Substitutions in an antibody Fv modelled against a response regulatory domain

The starting design was an antibody Fv set against a response regulatory domain-containing protein from unclassified Elusimicrobiota. Its heavy chain lay mainly along a target loop, while its light chain met the neighbouring helices. Nothing was measured in a laboratory: all structures and effects were computed.

Target: MPAPVYILIVDDDPMILDLMTATLESAGYRVTTATDAWQEVVQAQGLKIGLVISDIQMPGVGTGVDAVKHLRSLPTISPLLPVIFMTGLSLERAREMIPKDPKIRLIGKPLNFEELRVAIRELTGIDRPL

Starting design: VH: EVQLQQSGPELVKPGASVKMSCKASGYSFTMYAIHWVKQKPGQGLEWIGYIFPENGNTKYNEKFKGKATLTSDKSSSTAYMELSSLTSEDSAVYYCARGSDDTYWGQGTLVTVSA VL: DIVMTQSPATLSVTPGDRVSLSCRASQSNGKVVHWYRQKSHESPRLLIKYTSERASGIPSRFSGSGSGSDFTLSINSVEPEDVGVYYCQNYGNNVLTFGSGTKLEIK

Modelled complex:
Amino acid sequence: MPAPVYILIVDDDPMILDLMTATLESAGYRVTTATDAWQEVVQAQGLKIGLVISDIQMPGVGTGVDAVKHLRSLPTISPLLPVIFMTGLSLERAREMIPKDPKIRLIGKPLNFEELRVAIRELTGIDRPL
Amino acid sequence: EVQLQQSGPELVKPGASVKMSCKASGYSFTMYAIHWVKQKPGQGLEWIGYIFPENGNTKYNEKFKGKATLTSDKSSSTAYMELSSLTSEDSAVYYCARGSDDTYWGQGTLVTVSA
Amino acid sequence: DIVMTQSPATLSVTPGDRVSLSCRASQSNGKVVHWYRQKSHESPRLLIKYTSERASGIPSRFSGSGSGSDFTLSINSVEPEDVGVYYCQNYGNNVLTFGSGTKLEIK
Repeated sequence: MPAPVYILIVDDDPMILDLMTATLESAGYRVTTATDAWQEVVQAQGLKIGLVISDIQMPGVGTGVDAVKHLRSLPTISPLLPVIFMTGLSLERAREMIPKDPKIRLIGKPLNFEELRVAIRELTGIDRPL
Repeated sequence: EVQLQQSGPELVKPGASVKMSCKASGYSFTMYAIHWVKQKPGQGLEWIGYIFPENGNTKYNEKFKGKATLTSDKSSSTAYMELSSLTSEDSAVYYCARGSDDTYWGQGTLVTVSA
Repeated sequence: DIVMTQSPATLSVTPGDRVSLSCRASQSNGKVVHWYRQKSHESPRLLIKYTSERASGIPSRFSGSGSGSDFTLSINSVEPEDVGVYYCQNYGNNVLTFGSGTKLEIK
């Protein structure tokens, strides 16, 4: 039996984590969370992660972009791991910060769950109403 | 080539204030927090706090609230720390460091508080 | 508040010795640590990140391990340039905490 596949949500705002967890779990996804780039790396090593949804800018240590680059370099993580970045920055500025990569999508804050649904479908082929 | 260049040594009198700088280059200044760390002569490292230059938000170790004030200037890619009401206990080397999983440190600023 | 306690405080060794430096966190919660070495009159240098990953350019004689609240830095054959103070460091809840330090000396 293959191990469960999780969505990892990364944001320093606990209200964002709670909202996204509730929304994705009610749609049938398995979810785990992290509050910073350091924890993002730790959590991904402990579970089979099929998709990362991460804020770009977090205070403290590291960014979501740096964490994804690190994760994809690990021998236990696919270098093609799908990623959705969330940002409060303008999308133009945020696109300058993220890699040009067919397995990466960018959505703005405040979150639009229809945009999230589309991004998940484009990256994973799974289409569940949120 | 990430580089953090700190201002030079300071000799100051008790009761005064001092403001030191940490100029960043080689990366996008607003993407990472700048942490400040104290090291008294012959002693260990003590975290003071960070500033997140994108929005100016700060987090302080409780021990340094009221002692240290962290600011930054996006246009010059420079972070600052001001220490107030100096005493001999504030004599130390002060480091800035970029908050990342590949931490980069400045060279340190020596502050000597002497009557 | 997490306290990071390192032992021993000082370790005197001969080149070629295998050594282990201990770091204990006051709380266990799947935490990880970074390890730094500080040579005299220098800034700290990252050696090990995320408990067990060597930083870029760090020799293979350095290794890290641990989980929960107990972490170890090992040097399998100490060289004279390894003299310095070694610190473990944790980050969580936007608080960065350094260990008390272990001074490594050559006899």

Residues are numbered sequentially along each chain. The heavy CDRs gathered around the target loop from Ile56 to Thr63, with heavy His35 and Gly99 hydrogen bonding to its backbone. Light Val32, His34, Gln89 and Tyr91 surrounded target Trp38, and light Tyr50 and Glu53 reached target His70. Each variant was compared with the parent, the best design up to that point.

The first substitution was heavy alanine 33 to serine, in CDR-H1, where the alanine rested on target Gly60. Computed binding went up sharply. Serine kept that contact and added a hydrogen bond to the Gly60 backbone, while light Lys31 gained contact with target Val42. A small hydroxyl probably suited the exposed backbone of a glycine. This variant became the parent.

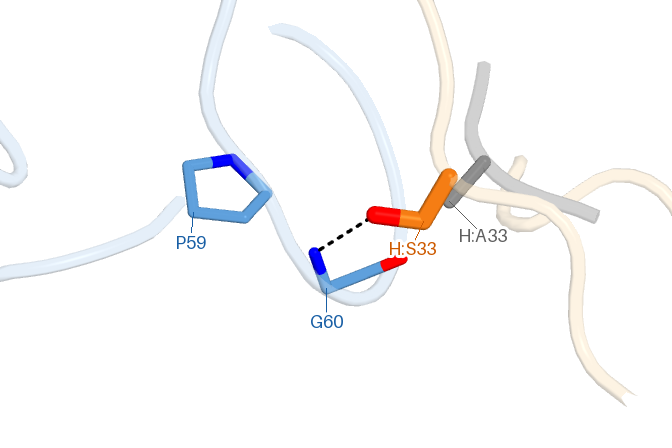
Heavy alanine 33 to serine beside target Pro59 and Gly60, with the old side chain gray, the new one orange and the target blue. Each close-up shows one of several predicted models, with close polar atoms joined by dashes; some don't hold up in repeat predictions, and the text doesn't count them.

In CDR-H3, heavy serine 100, which only grazed target Val61 and Gly62, was changed to asparagine. This was predicted to weaken binding greatly. No reliable pose emerged, so crowding by the larger amide was only a possible explanation.

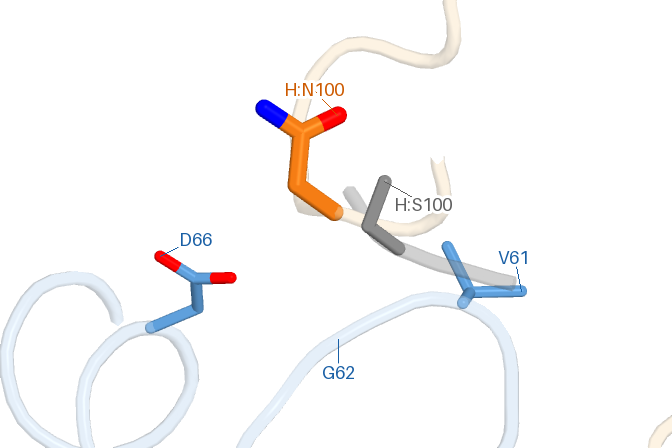
Heavy serine 100 to asparagine, with target Val61, Gly62 and Asp66.

Heavy tyrosine 32 to arginine replaced a CDR-H1 ring that lay against target Thr63. It was expected to hurt badly, and the complex could not be modelled with confidence. A flexible, charged chain may have been a poor stand-in for the phenolic ring.

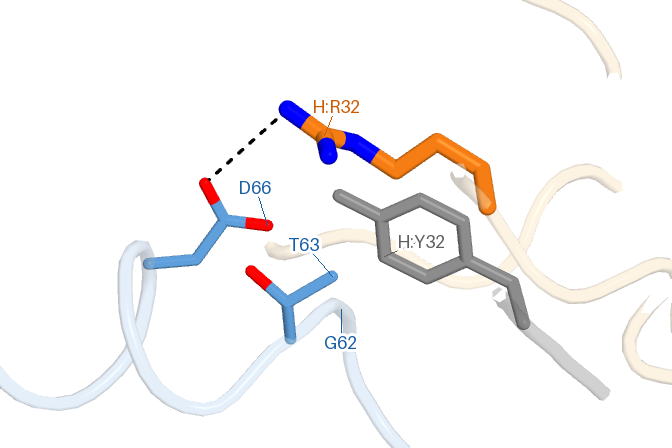
Heavy tyrosine 32 to arginine, with target Gly62, Thr63 and Asp66.

Heavy serine 100 to arginine returned to the site at the edge of target Val61 and Gly62. Computed binding fell steeply, with no dependable pose. As with asparagine, there may have been too little room, despite the prospect of pairing with nearby target Asp66.

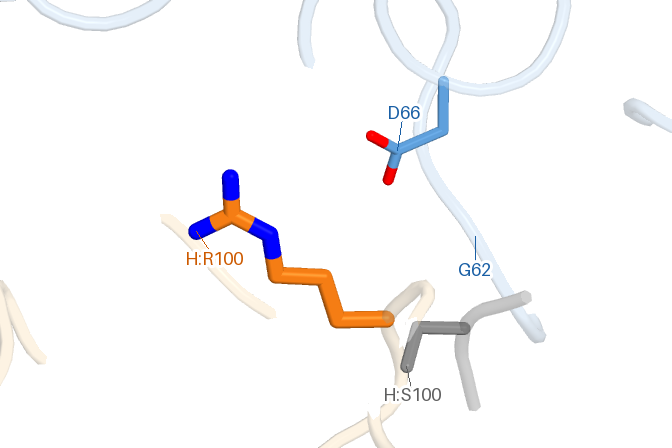
Heavy serine 100 to arginine, with target Gly62 and Asp66.

Light leucine 96 to isoleucine altered a CDR-L3 residue that brushed target Val61. The substitution was predicted to weaken binding. Isoleucine made the same faint contact and heavy His35 gained packing on target Gly60, so the contacts did not explain the loss.

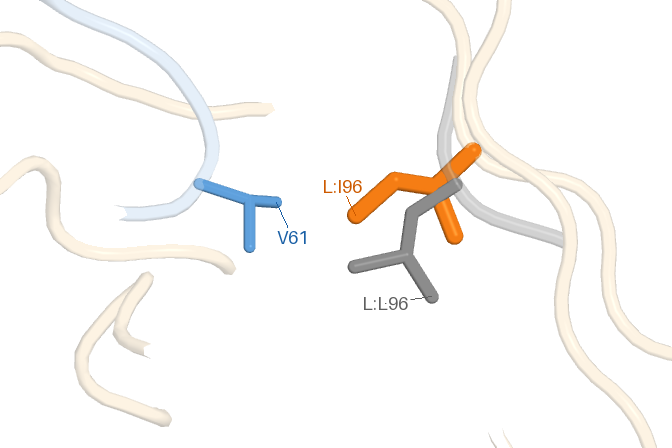
Light leucine 96 to isoleucine, with target Val61.

Heavy phenylalanine 52, which covered target Met58 and Pro59 from CDR-H2, was replaced by leucine. Computed binding went down markedly. Leucine only skimmed target Gln57, while heavy Met31 lost its packing on Gln57 and light Glu53 its packing on target His70. The shorter side chain apparently could not span the same surface.

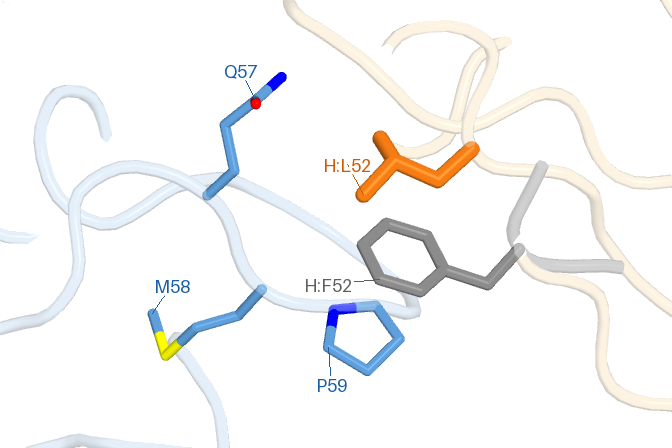
Heavy phenylalanine 52 to leucine, with target Gln57, Met58 and Pro59.

Heavy tyrosine 50 to histidine changed the CDR-H2 ring lying over target Pro59 and Gly60. This was expected to hurt. Histidine retained Gly60 but not Pro59, and light-chain packing on target Val42 and His70 was lost. Proline stacks well against aromatic faces, and the smaller ring probably offered too little of one.

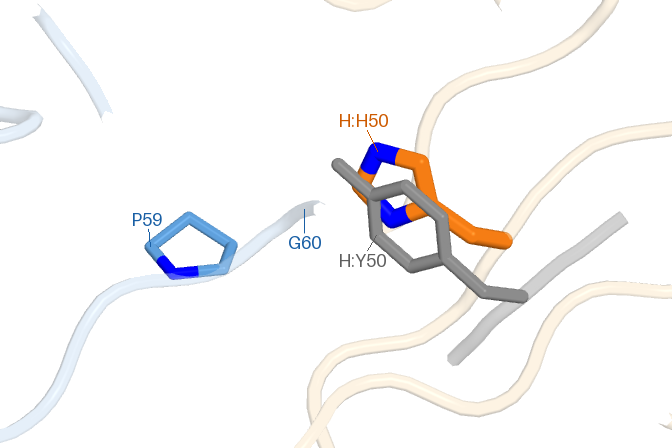
Heavy tyrosine 50 to histidine, with target Pro59 and Gly60.

Heavy threonine 30, in marginal contact with target Gln57 from CDR-H1, became tryptophan. Computed binding was essentially unchanged, and the parent was retained. The indole reached target Gln57, Leu89 and Met97, suggesting that this rim had room for bulk but offered little reward for it.

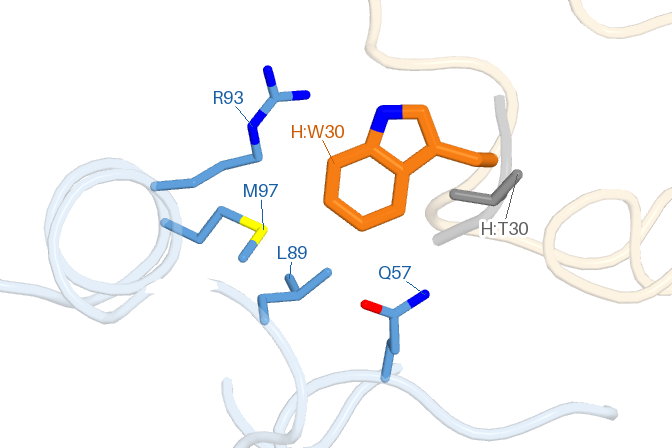
Heavy threonine 30 to tryptophan, with target Gln57, Leu89, Arg93 and Met97.

Heavy tyrosine 32 to phenylalanine removed just the hydroxyl from the ring against target Thr63. Binding was predicted to weaken considerably. The ring still met Thr63, although light Tyr91 lost a backbone hydrogen bond to target Trp38. Together with the arginine result, this implied a need for both ring and hydroxyl, though the local contacts did not show why.

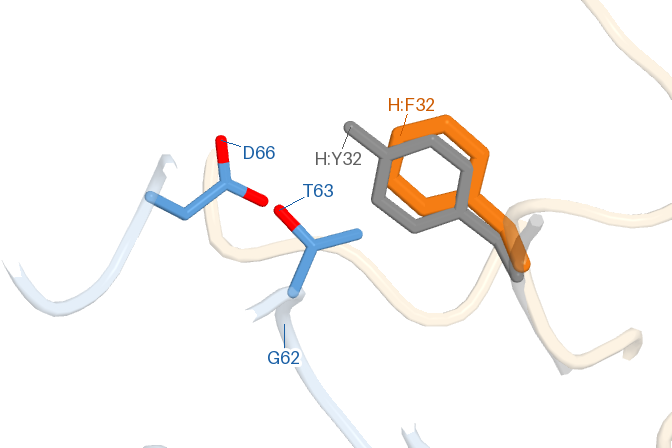
Heavy tyrosine 32 to phenylalanine, with target Gly62, Thr63 and Asp66.

Heavy tyrosine 50 to proline took away the aromatic cover of target Pro59 and Gly60. Computed binding dropped a long way. Proline made no consistent contact with the target, CDR-H1 contacts rearranged, and heavy Ser33 lost both its packing and its hydrogen bond at Gly60. Proline may have distorted the backbone as well as removing the ring.

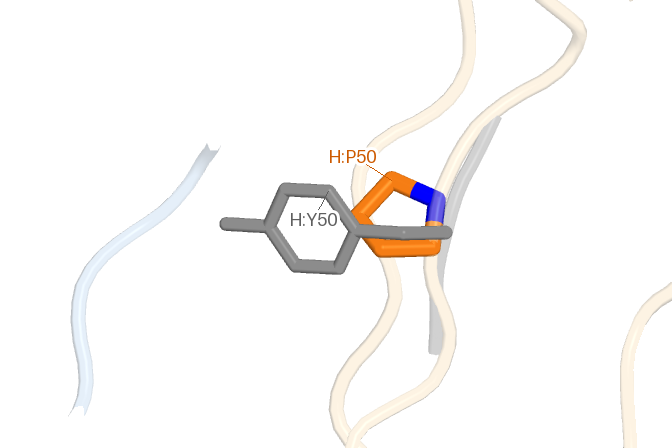
Heavy tyrosine 50 to proline, with the old binder laid onto the new pose and no target residue close enough to draw.

Next, heavy phenylalanine 52 to isoleucine placed a branched side chain where the ring had met target Met58 and Pro59. It was expected to hurt severely and gave no trustworthy pose. As with leucine, hydrophobicity alone seemed insufficient.

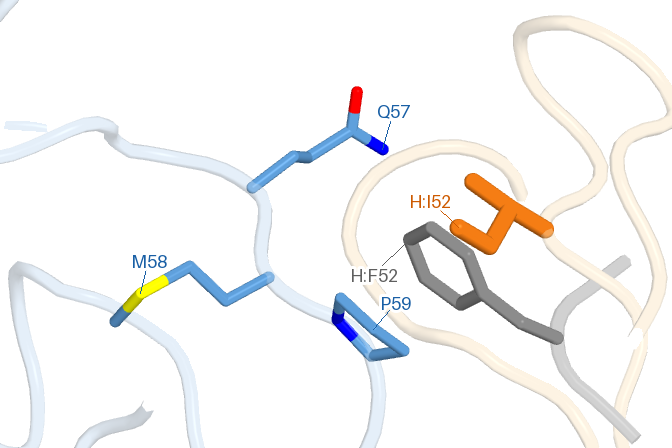
Heavy phenylalanine 52 to isoleucine, with target Gln57, Met58 and Pro59.

Heavy serine 100 to proline revisited the slight contact with target Val61 and Gly62. A large loss of binding was predicted, and the pose was uncertain. Proline might have disturbed the adjacent backbone bond between heavy Gly99 and target Gly62. All the replacements here were also bulkier than serine.

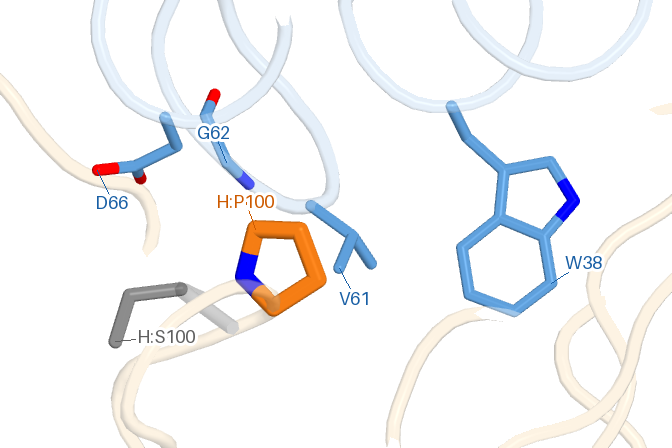
Heavy serine 100 to proline, laid onto the parent's pose, with target Trp38, Val61, Gly62 and Asp66.

Heavy phenylalanine 52 to serine put a small polar group in place of the ring on target Met58 and Pro59. Computed binding went down heavily. Serine scarcely reached Pro59, and a new hydrogen bond from heavy Thr30 to target Arg93 evidently did not offset the lost packing.

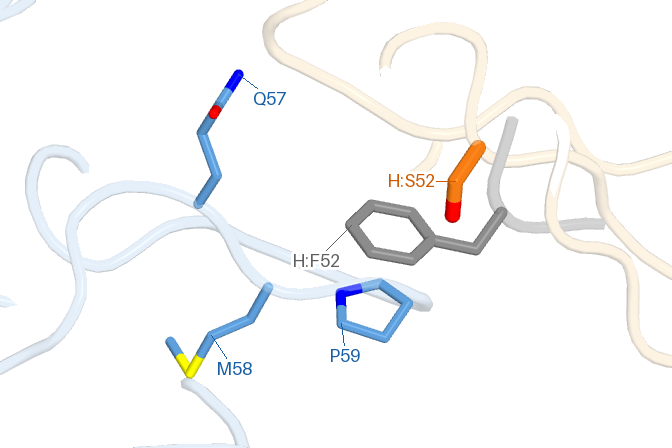
Heavy phenylalanine 52 to serine, with target Gln57, Met58 and Pro59.

Heavy threonine 30 to tyrosine enlarged the residue at the fringe of target Gln57. It was expected to make little difference, and the parent stood. Tyrosine lay against Gln57 and Met97 and hydrogen bonded to Arg93 of the target. As with tryptophan, extra contacts at this edge seemed to count for little.

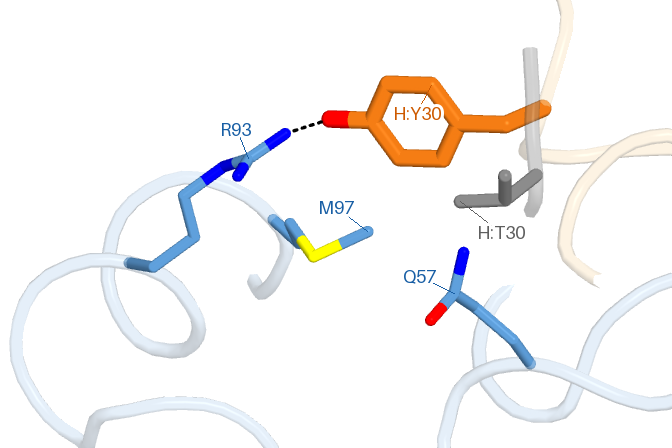
Heavy threonine 30 to tyrosine, with target Gln57, Arg93 and Met97.

Heavy phenylalanine 52 to methionine offered target Met58 and Pro59 a flexible chain instead of a ring. This was predicted to weaken binding, though less than the other replacements here. Methionine kept both contacts, but heavy Ser33 lost packing on target Gly60 and light Tyr50 on target Trp38. Its length probably supplied the reach without the flat face.

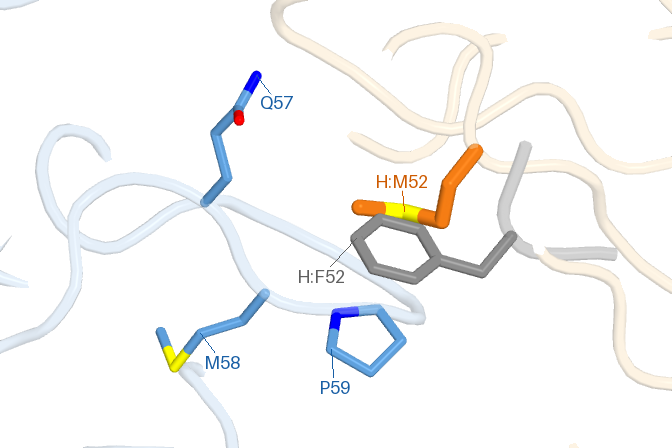
Heavy phenylalanine 52 to methionine, with target Gln57, Met58 and Pro59.

Heavy aspartate 101 to phenylalanine changed a CDR-H3 residue that pressed against the like charge of target Asp66. Computed binding went up. The ring settled among target Ala37, Trp38, Val41, Val61, Gly62, Asp66 and Ala67, and heavy Thr30 gained a hydrogen bond to target Arg93. Relief of repulsion and filling of a largely hydrophobic pocket probably both contributed, but could not be separated. This variant became the parent.

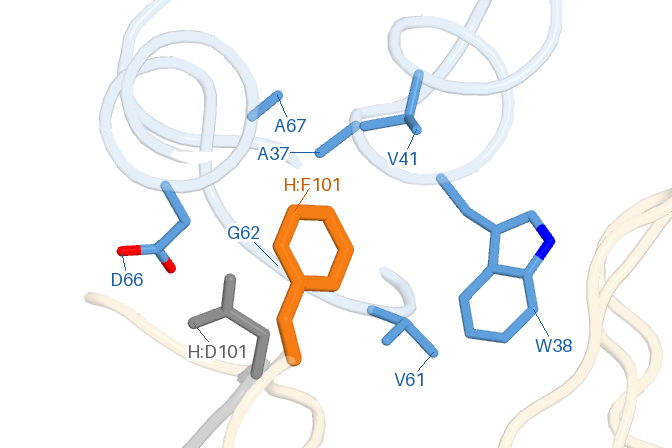
Heavy aspartate 101 to phenylalanine, with target Ala37, Trp38, Val41, Val61, Gly62, Asp66 and Ala67.

Heavy methionine 31 to aspartate altered a CDR-H1 residue nestled against target Gln57, Thr63 and Met97. It was expected to hurt greatly, and no convincing pose was obtained. A short, charged side chain probably suited this partly nonpolar patch poorly.

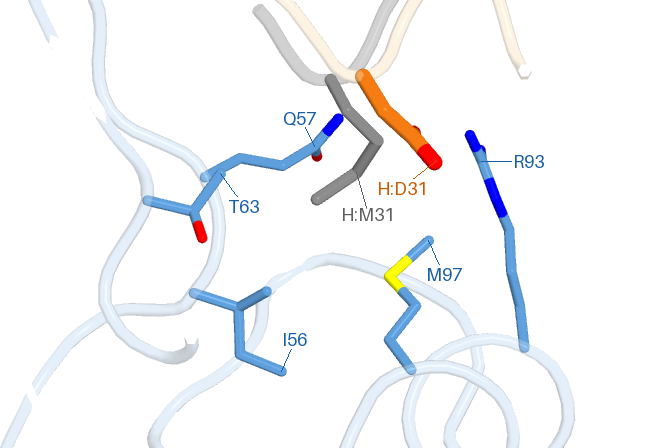
Heavy methionine 31 to aspartate, laid onto the parent's pose, with target Ile56, Gln57, Thr63, Arg93 and Met97.

The best design therefore carried heavy alanine 33 to serine and heavy aspartate 101 to phenylalanine. Its interface was modelled with confidence, and its predicted binding was far stronger than at the start.

Final design: VH: EVQLQQSGPELVKPGASVKMSCKASGYSFTMYSIHWVKQKPGQGLEWIGYIFPENGNTKYNEKFKGKATLTSDKSSSTAYMELSSLTSEDSAVYYCARGSFDTYWGQGTLVTVSA VL: DIVMTQSPATLSVTPGDRVSLSCRASQSNGKVVHWYRQKSHESPRLLIKYTSERASGIPSRFSGSGSGSDFTLSINSVEPEDVGVYYCQNYGNNVLTFGSGTKLEIK

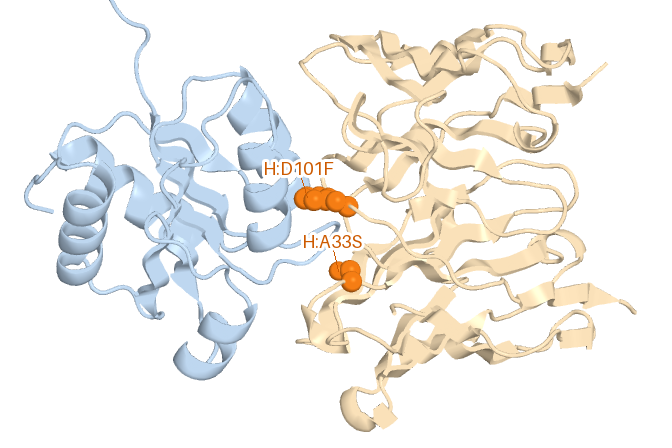
The final complex, with the target pale blue, the binder pale orange and the substituted side chains as orange spheres.

Overall, the predictions favored a binder that gripped the target loop from Gln57 to Thr63, with hydrogen bonds to its glycine backbone from heavy Ser33, His35 and Gly99 and broad aromatic cover from heavy Tyr50 and Phe52. They favored a hydrophobic ring at heavy 101 in the pocket beside target Trp38, methionine at heavy 31, and tyrosine at heavy 32, which hydrogen bonded to target Asp66 in the final model. The light chain retained its hold around target Trp38 and His70, with leucine preferred to isoleucine at light 96. Heavy 30 accepted large rings without benefit. The choices to avoid were aspartate at heavy 31 or 101, anything bulkier than serine at heavy 100, loss of the hydroxyl at heavy 32, and smaller or non-aromatic side chains at heavy 50 and 52.